# Tuning a nanobody against a UPF0102 protein

The target is UPF0102 protein AMJ58_04205, from unclassified Gammaproteobacteria: MTASSAAHLVKGRAAEDAACRRLEALGYRIVTRNFRARGGELDIVAIEDGVLALVEVRYRSRRDFGGAAGSVTRAKRARIVRASRELLLRDPELARLPARFDVVEVEGDPGRPRCHLIRAAFSL

The starting binder is a 116-residue nanobody: QVQLVESGGGLVQPRGSLRLSCAASGFGFIPLIMSWYRQAPGKEREMVSTIFILVGITNYSDSVKGRFTISRDNAKNTVYLHMNSLKPEDTAVYYCNAQDPSSGPWGQGTQVTVSS

Computed backbone of the complex, before any changes:
């Protein structure tokens, strides 16, 4: 129970750290992480070449091979959009940039994660 | 590149109505601010209305408040300007702008002519 919960938290944190490293290697500038708002959250907020990238990190099991199963659900999109609205109310300068919703899928062991970036994974 | 295409202009009688459309297209970008401007012959381009896409806040110039309404259809990535109670002084080319008027992008414009 407690060990399983701690292992889950470590895996989730490791996946997000790997995603940030991958994004930085690709030229993203990380603005903030784990932005929380009422009814929503954003895993990573970044800027790439003048575009506000709102990035969802997903830990992907190997059983999810083959595609459309990786789509962000409508409910999750709504939570992301809600948090994005709150982010922009708090930091209006970010609204000067066009926005994009990206996904980073992380798979493999926490010590050797592989990251797959999907730019513009969904729209409004 | 985001491209903006305006449509819906035309000739209309005073007190008439028109609906302008601004369709946005391009790879992977969502403009967070969309605006309508207009320019009459011999005058400077002026702001008409602005919509903040995610927040939903709208603004209007004093000259159009109560007569014009800006709205958005996210599924079609299109912004509308619903113009009611049109007056001859509303005659202008109407332009759609995304983000910031100094950096663009802008549409090609659509002519609105209100006859008397």
């Amino acid at each position: 129970m407690t060990a399983s919960s701690a292992a889950h938290l470590v895996k989730g944190r490791a996946a997000e750290d790997a995603a940030c490293r991958r994004l930085e290697a690709l030229g993203y500038r990380i603005v903030t992480r784990n932005f929380r708002a009422r009814g929503g959250e954003l895993d990573i907020v970044a800027i790439e070449d003048g575009v506000l990238a709102l990035v969802e990190v997903r830990y992907r099991s190997r059983r999810d091979f083959g595609g459309a199963a990786g789509s962000v659900t409508r409910a999750k999109r709504a939570r992301i959009v809600r948090a994005s609205r709150e982010l922009l109310l708090r930091d209006p300068e970010l609204a000067r940039l066009p926005a994009r919703f990206d996904v980073v899928e992380v798979e493999g062991d926490p010590g050797r994660p592989r990251c797959h970036l999907i730019r513009a994974a969904f729209s409004l | 590149q985001v491209q903006l295409v305006e449509s819906g202009g035309g000739l209309v009688q005073p007190r008439g109505s028109l609906r302008l459309s601004c369709a946005a297209s391009g790879f992977g970008f969502i403009p967070l601010i969309m605006s309508w401007y207009r320019q009459a012959p011999g005058k400077e381009r002026e702001m008409v209305s602005t919509i903040f896409i995610l927040v939903g806040i709208t603004n209007y110039s004093d000259s159009v408040k109560g007569r014009f309404t800006i709205s958005r259809d996210n599924a079609k990535n299109t912004v509308y300007l619903h113009m009611n109670s049109l007056k001859p002084e509303d005659t202008a080319v109407y332009y759609c702008n995304a983000q910031d008027p100094s950096s663009g992008p802008w549409g090609q414009g659509t002519q609105v002519t209100v006859s008397s």

The target's site combines helix residues (including R85, L88, L89, A95 and R96), strand residues (V51 and A99 to F101) and loop residues (including L97, P98 and L124). It is largely hydrophobic, with several arginines. The nanobody meets it mainly through its binding loops, CDR1, CDR2 and CDR3. Numbering runs sequentially along each chain, without an antibody scheme.

All structures and shifts in binding here are computed, and none is confirmed by measurement. Each candidate is built from and compared with the parent, the best design so far.

## 1. G28D, L32G, I33V and L54P

Q: Binder G28 grazes the target, L32 rests on target L88, A95 and A99, I33 on A95, and L54 on L88 and L124. Would G28D, L32G, I33V and L54P disrupt binding?

A: Yes, predicted binding is badly disrupted, with no reliable pose. Lost hydrophobic bulk or a backbone constrained by proline could be responsible, but the changes cannot be separated.

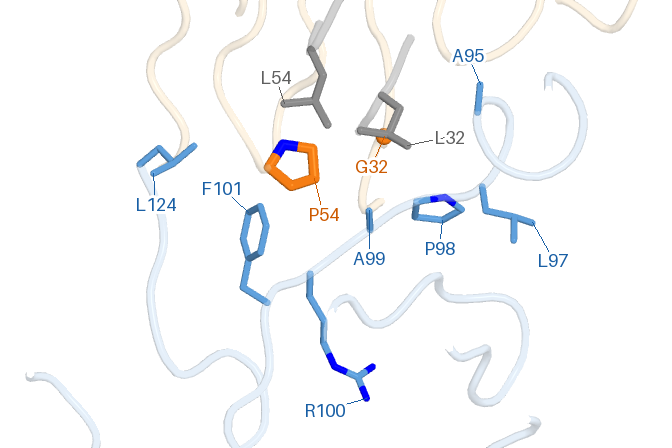
L32G and L54P near target A95, A99 and L124, with old side chains gray, new ones orange and target residues blue. Here and below, any dashes link polar atoms that lie close in one sampled model; the text counts only contacts that most of the models share.

## 2. V55F

Q: V55, in CDR2, leans on target L89. Would skipping V55F mean missing a better binder?

A: No, computed binding falls steeply, and the binder cannot be placed with confidence. A rigid ring may fit poorly against this helix.

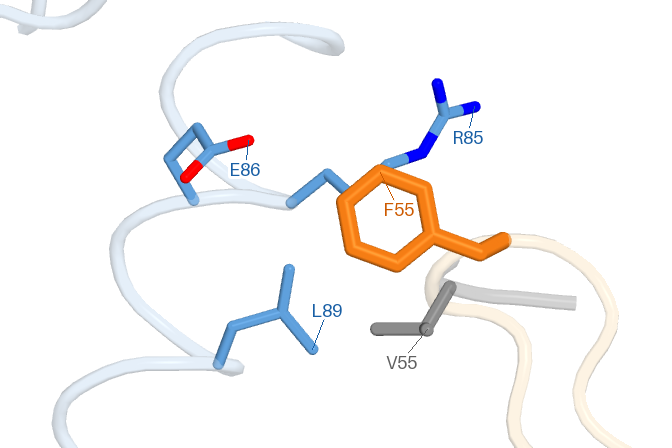
V55F overlaid on the parent's pose, beside target R85 and L89.

## 3. L32Y, F52I, L54M and V55P

Q: Binder L32 and L54 share target L88, while F52 brushes target A95 and V55 meets L89. Is binding worse or better with L32Y, F52I, L54M and V55P?

A: Much worse in the prediction, and the pose is uncertain. Reshaping several packing residues together may spoil the fit.

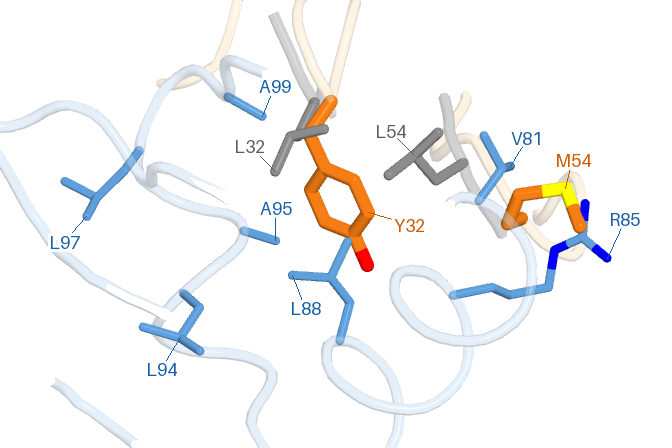
L32Y and L54M overlaid on the parent's pose, near target R85, L88 and A95.

## 4. L54E

Q: L54, in CDR2, lies against target L88 and L124, and its backbone hydrogen-bonds to R85. Does the L54E candidate bind more tightly or more loosely?

A: Far more loosely, as modelled, with no dependable pose. Despite the nearby arginine, burying a charge between leucines is probably costly.

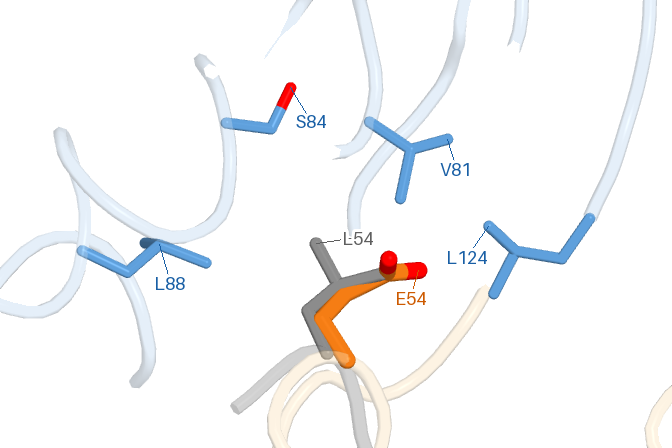
L54E overlaid on the parent's pose, near target L88 and L124.

## 5. L32I

Q: L32, in CDR1, contacts target L88, A95 and A99. What is the consequence of L32I?

A: Greatly reduced predicted binding, with no trustworthy contacts to explain it. Isoleucine matches leucine in size but branches closer to the backbone, so shape may matter here.

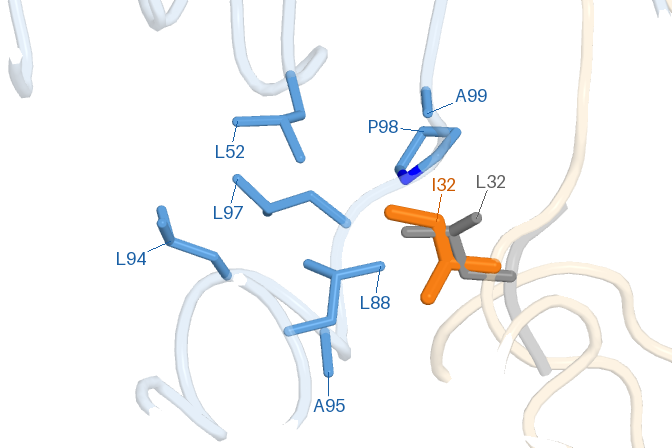
L32I among target L88, A95 and A99.

## 6. V55D

Q: Binder V55 sits against target L89. Would V55D disrupt binding?

A: Yes, severely in the prediction, leaving no convincing pose. Aspartate prefers water and is probably a poor partner for leucine.

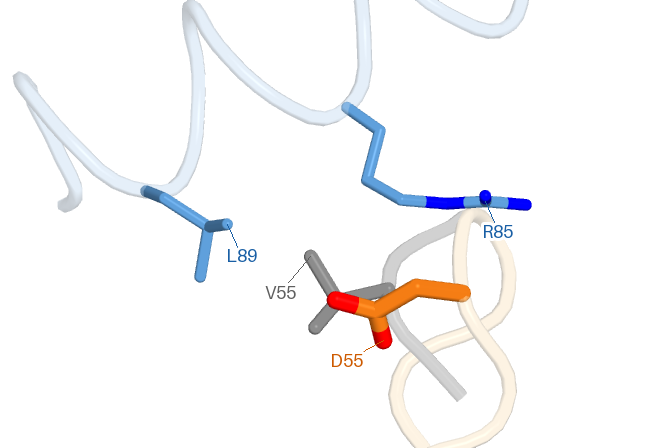
V55D overlaid on the parent's pose, beside target R85 and L89.

## 7. F29H, L32F, I33N and L54I

Q: Binder F29 touches target V51 and P98, L32 and I33 share A95, and L54 meets L88 and L124. Would dropping the candidate with F29H, L32F, I33N and L54I mean missing a better binder?

A: No, predicted binding declines. The nanobody shifts: H29 hydrogen-bonds to target S123 and N33 to the backbone of target A99, while F32 reaches target F101 and I54 target V81. The new arrangement apparently fails to make up for the old packing.

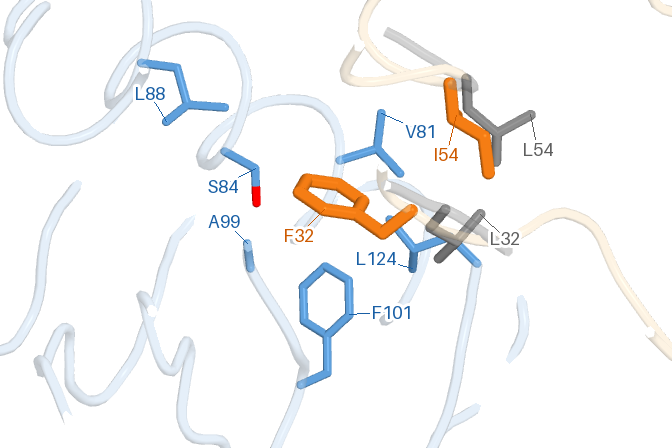
L32F and L54I near target V81, F101 and L124, with the parent overlaid on the new pose.

## 8. F52H, V55L, D100P and P101E

Q: Binder F52 grazes target A95 and V55 meets L89, while D100 and P101 in CDR3 have no steady partner. Is binding worse or better with F52H, V55L, D100P and P101E?

A: Better, as computed, and this becomes the parent. H52 hydrogen-bonds to the backbone of target A95, and L55 spans target R85, L88 and L89. Binder P100 only skims the surface, and E101 makes no lasting contact. Binder L32 trades target L88 and A95 for L97, binder I33 leaves A95, and binder R72 comes near the like-charged target R85.

The added hydrogen bond and longer reach plausibly help, though no change is tested alone.

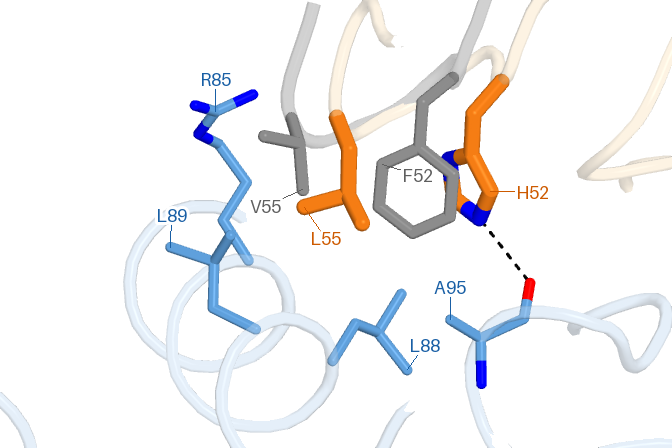
V55L and F52H with target R85, L88, L89 and A95.

## 9. I33W

Q: Binder I33 now rests on target R96. Does I33W make binding tighter or looser?

A: Much looser in the prediction. W33 hydrogen-bonds to the backbone of target A95, but binder H52 loses its packing on A95, as does binder L54 on target L88. The large ring may displace its neighbours.

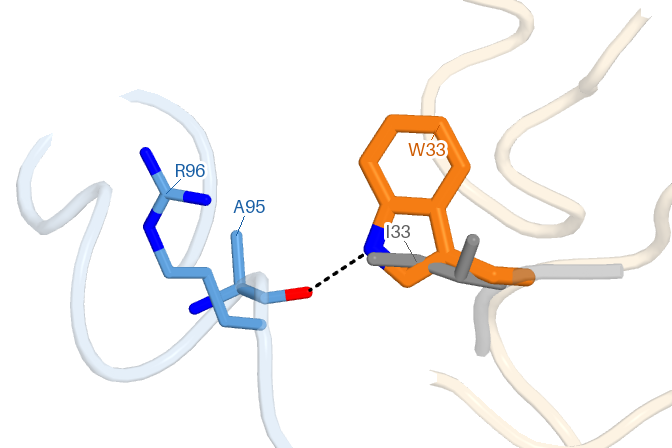
I33W beside target A95 and R96.

## 10. I30Y, L32V, H52W and I53W

Q: Binder I30 pairs backbones with target A99 and touches F101 and L124. Binder L32 meets target L97 and A99, H52 holds A95, and I53 brushes L124. What follows from I30Y, L32V, H52W and I53W?

A: Sharply reduced computed binding, without a reliable pose. The larger aromatic side chains may crowd the interface.

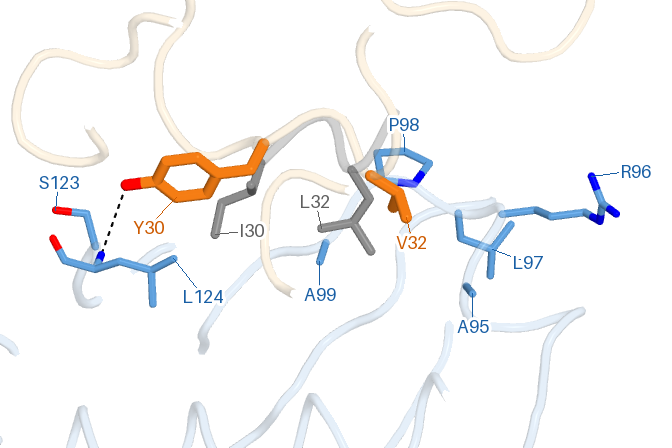
L32V and I30Y near target L97, A99 and L124.

## 11. I30Y, I33E, H52K and L54M

Q: Binder I30, I33, H52 and L54 touch target A99, R96, A95 and L88, respectively. Would I30Y, I33E, H52K and L54M disrupt binding?

A: Yes, a large loss is predicted, and the pose is unresolved. I30Y also appears in candidate 10, which makes it a suspect without isolating it.

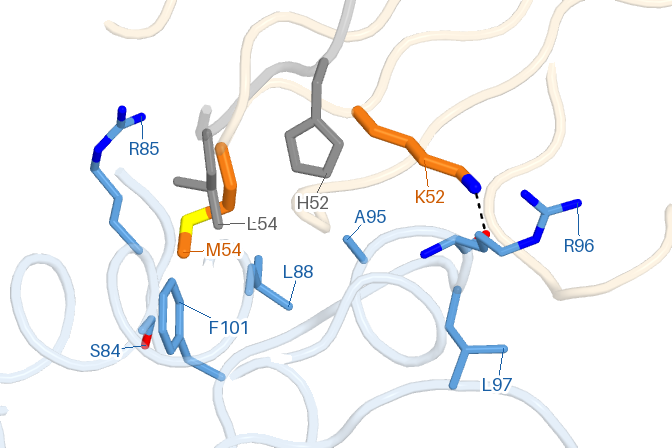
L54M and H52K near target R85, L88 and A95.

## 12. I53T

Q: I53, in CDR2, only grazes target L124. Would passing over I53T mean missing a better binder?

A: No, modelled binding drops a long way. T53 still grazes L124, but packing is lost between binder L32 and target A99, and between binder H52 and target A95. Isoleucine may help hold the loops in shape.

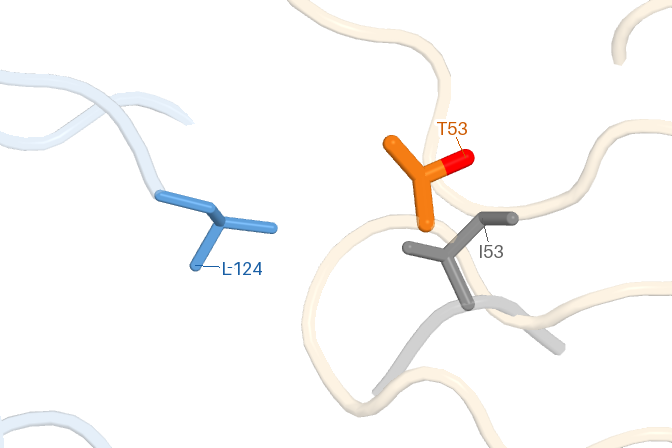
I53T beside target L124.

## 13. G28T

Q: G28, in CDR1, lightly touches target R100 and A120. Is binding worse or better with G28T?

A: Neither; predicted binding is about the same, so the parent stays. T28 makes the same faint contacts, suggesting room for a small side chain but little to gain from it.

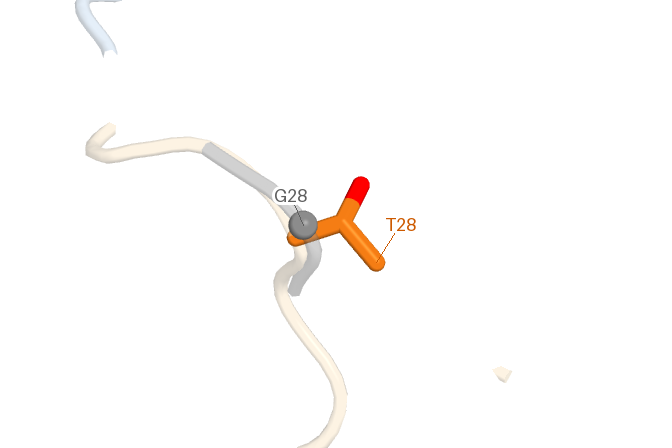
G28T, with no target residue close enough to draw.

## 14. L55W

Q: Binder L55 lies across target R85, L88 and L89. Does the L55W candidate bind more tightly or more loosely?

A: Far more loosely, as computed, with no credible pose. Tryptophan is probably too bulky for this spot.

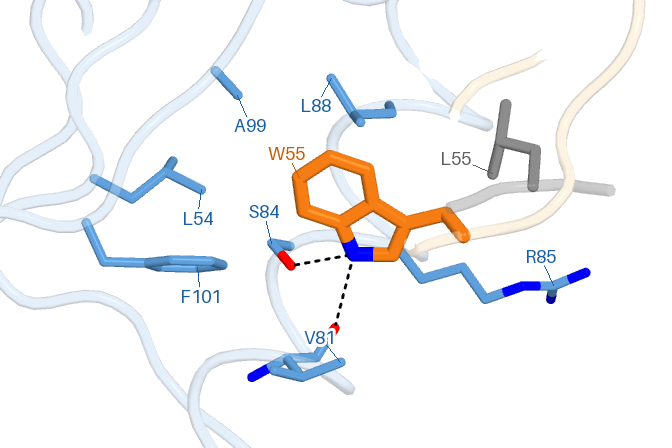
L55W near target S84, R85 and L88.

## 15. L55F

Q: Starting again from binder L55 on target R85, L88 and L89, what does L55F do?

A: It greatly reduces predicted binding and leaves the pose in doubt. Together with candidates 2 and 14, this suggests that the helix accommodates a branched aliphatic chain better than a ring.

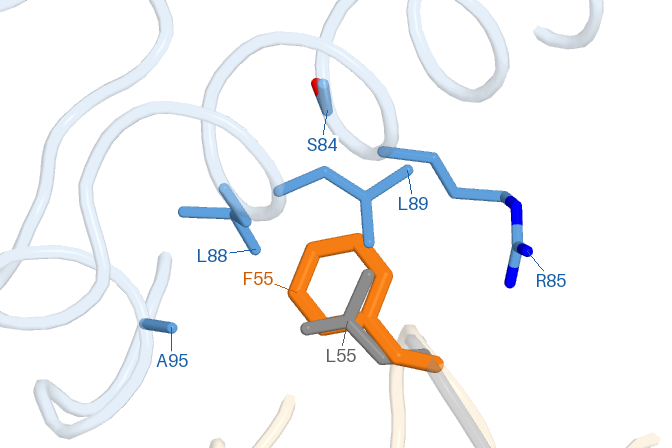
L55F overlaid on the parent's pose, near target R85, L88 and L89.

## 16. F29Y

Q: F29, in CDR1, rests on target P98. Would F29Y disrupt binding?

A: No, it enhances predicted binding and is carried forward. Y29 stays on P98, while binder Q99 regains contacts it has in the starting design, with target P98 and the backbone of R96. The new hydroxyl has no evident target partner, so the benefit may be indirect.

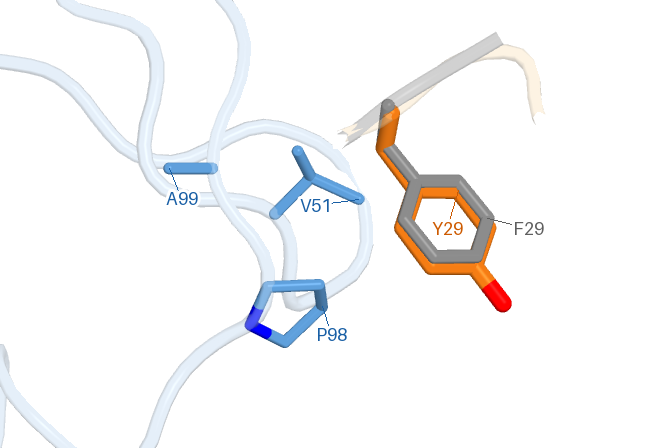
F29Y with target V51, P98 and A99.

## 17. Q99G

Q: Q99, in CDR3, hydrogen-bonds to the backbone of target R96 and touches P98. Would leaving out Q99G mean missing a better binder?

A: Yes, it is predicted to bind better and becomes the parent. G99 has no steady contact, but binder E101 now forms a salt bridge with target R96. Glycine may give the loop the room or flexibility to bring those charges together.

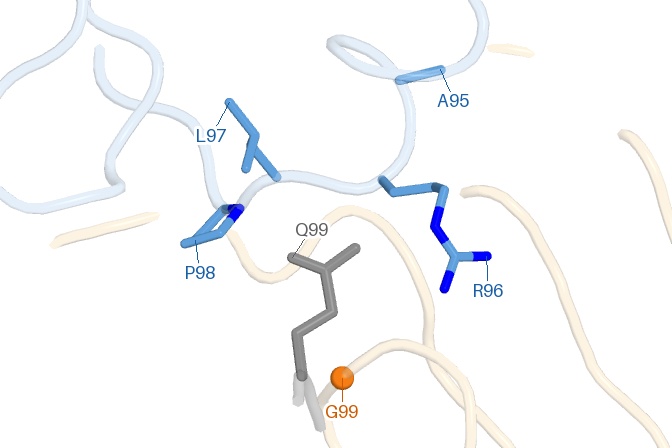
Q99G near target R96 and P98.

## 18. G28L, I30V, L54V and L55T

Q: Binder G28 skims target R100 and A120, I30 holds target A99, F101 and L124, and L54 and L55 share target R85 and L88. Is binding worse or better with G28L, I30V, L54V and L55T?

A: Much worse in the prediction. Binder V30 keeps its backbone bond but loses the packing on target F101 and L124, and Y29 moves from target P98 to V51 and R100. Binder V54 and T55 still meet the helix, and L28 remains peripheral. Shorter side chains may fill the site less well, though no single change can be blamed.

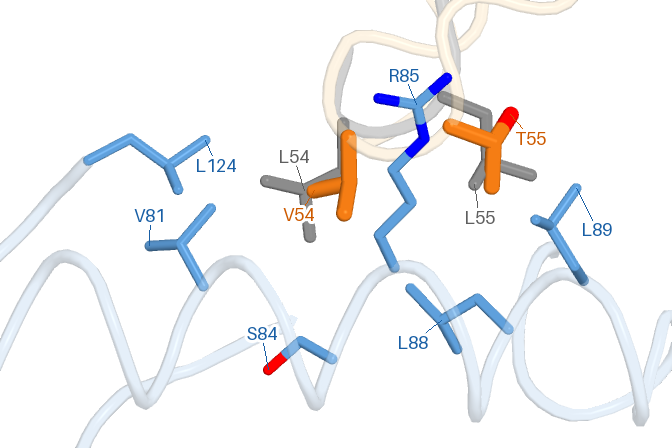
L54V and L55T with target R85, L88, L89 and L124.

## What this target wants

The best design is candidate 17, which carries F29Y, F52H, V55L, Q99G, D100P and P101E. It is predicted to bind far better than the start, with a confidently modelled interface.

Its sequence is: QVQLVESGGGLVQPRGSLRLSCAASGFGYIPLIMSWYRQAPGKEREMVSTIHILLGITNYSDSVKGRFTISRDNAKNTVYLHMNSLKPEDTAVYYCNAGPESSGPWGQGTQVTVSS

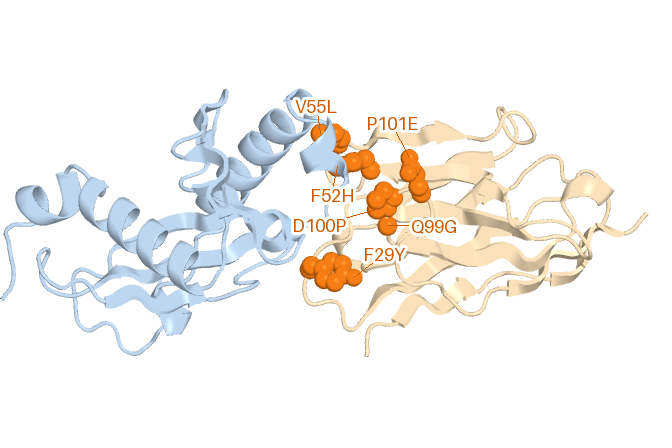
The final complex, with the target pale blue, the binder pale orange and side chains that differ from the start as orange spheres.

The predictions favor a closely fitted aliphatic core. In CDR1, I30 pairs backbones with target A99 and covers F101 and L124, while binder L32 meets target L97 and A99 and binder I33 meets target R96. In CDR2, leucines at 54 and 55 cover the target helix around R85, L88 and L89, and I53 seems to matter despite its slight contact.

Around that core, they favor tyrosine at 29 against target P98 and glycine at 99, which appears to let binder E101 pair with target R96. Histidine at 52 offers a hydrogen bond to the backbone of target A95, although its individual worth is untested.

They argue against negative charge at binder positions 54 and 55, aromatic rings at 55, tryptophan at 33, isoleucine at 32 and threonine at 53. On this surface, a side chain appears to need a matching shape as well as hydrophobic character.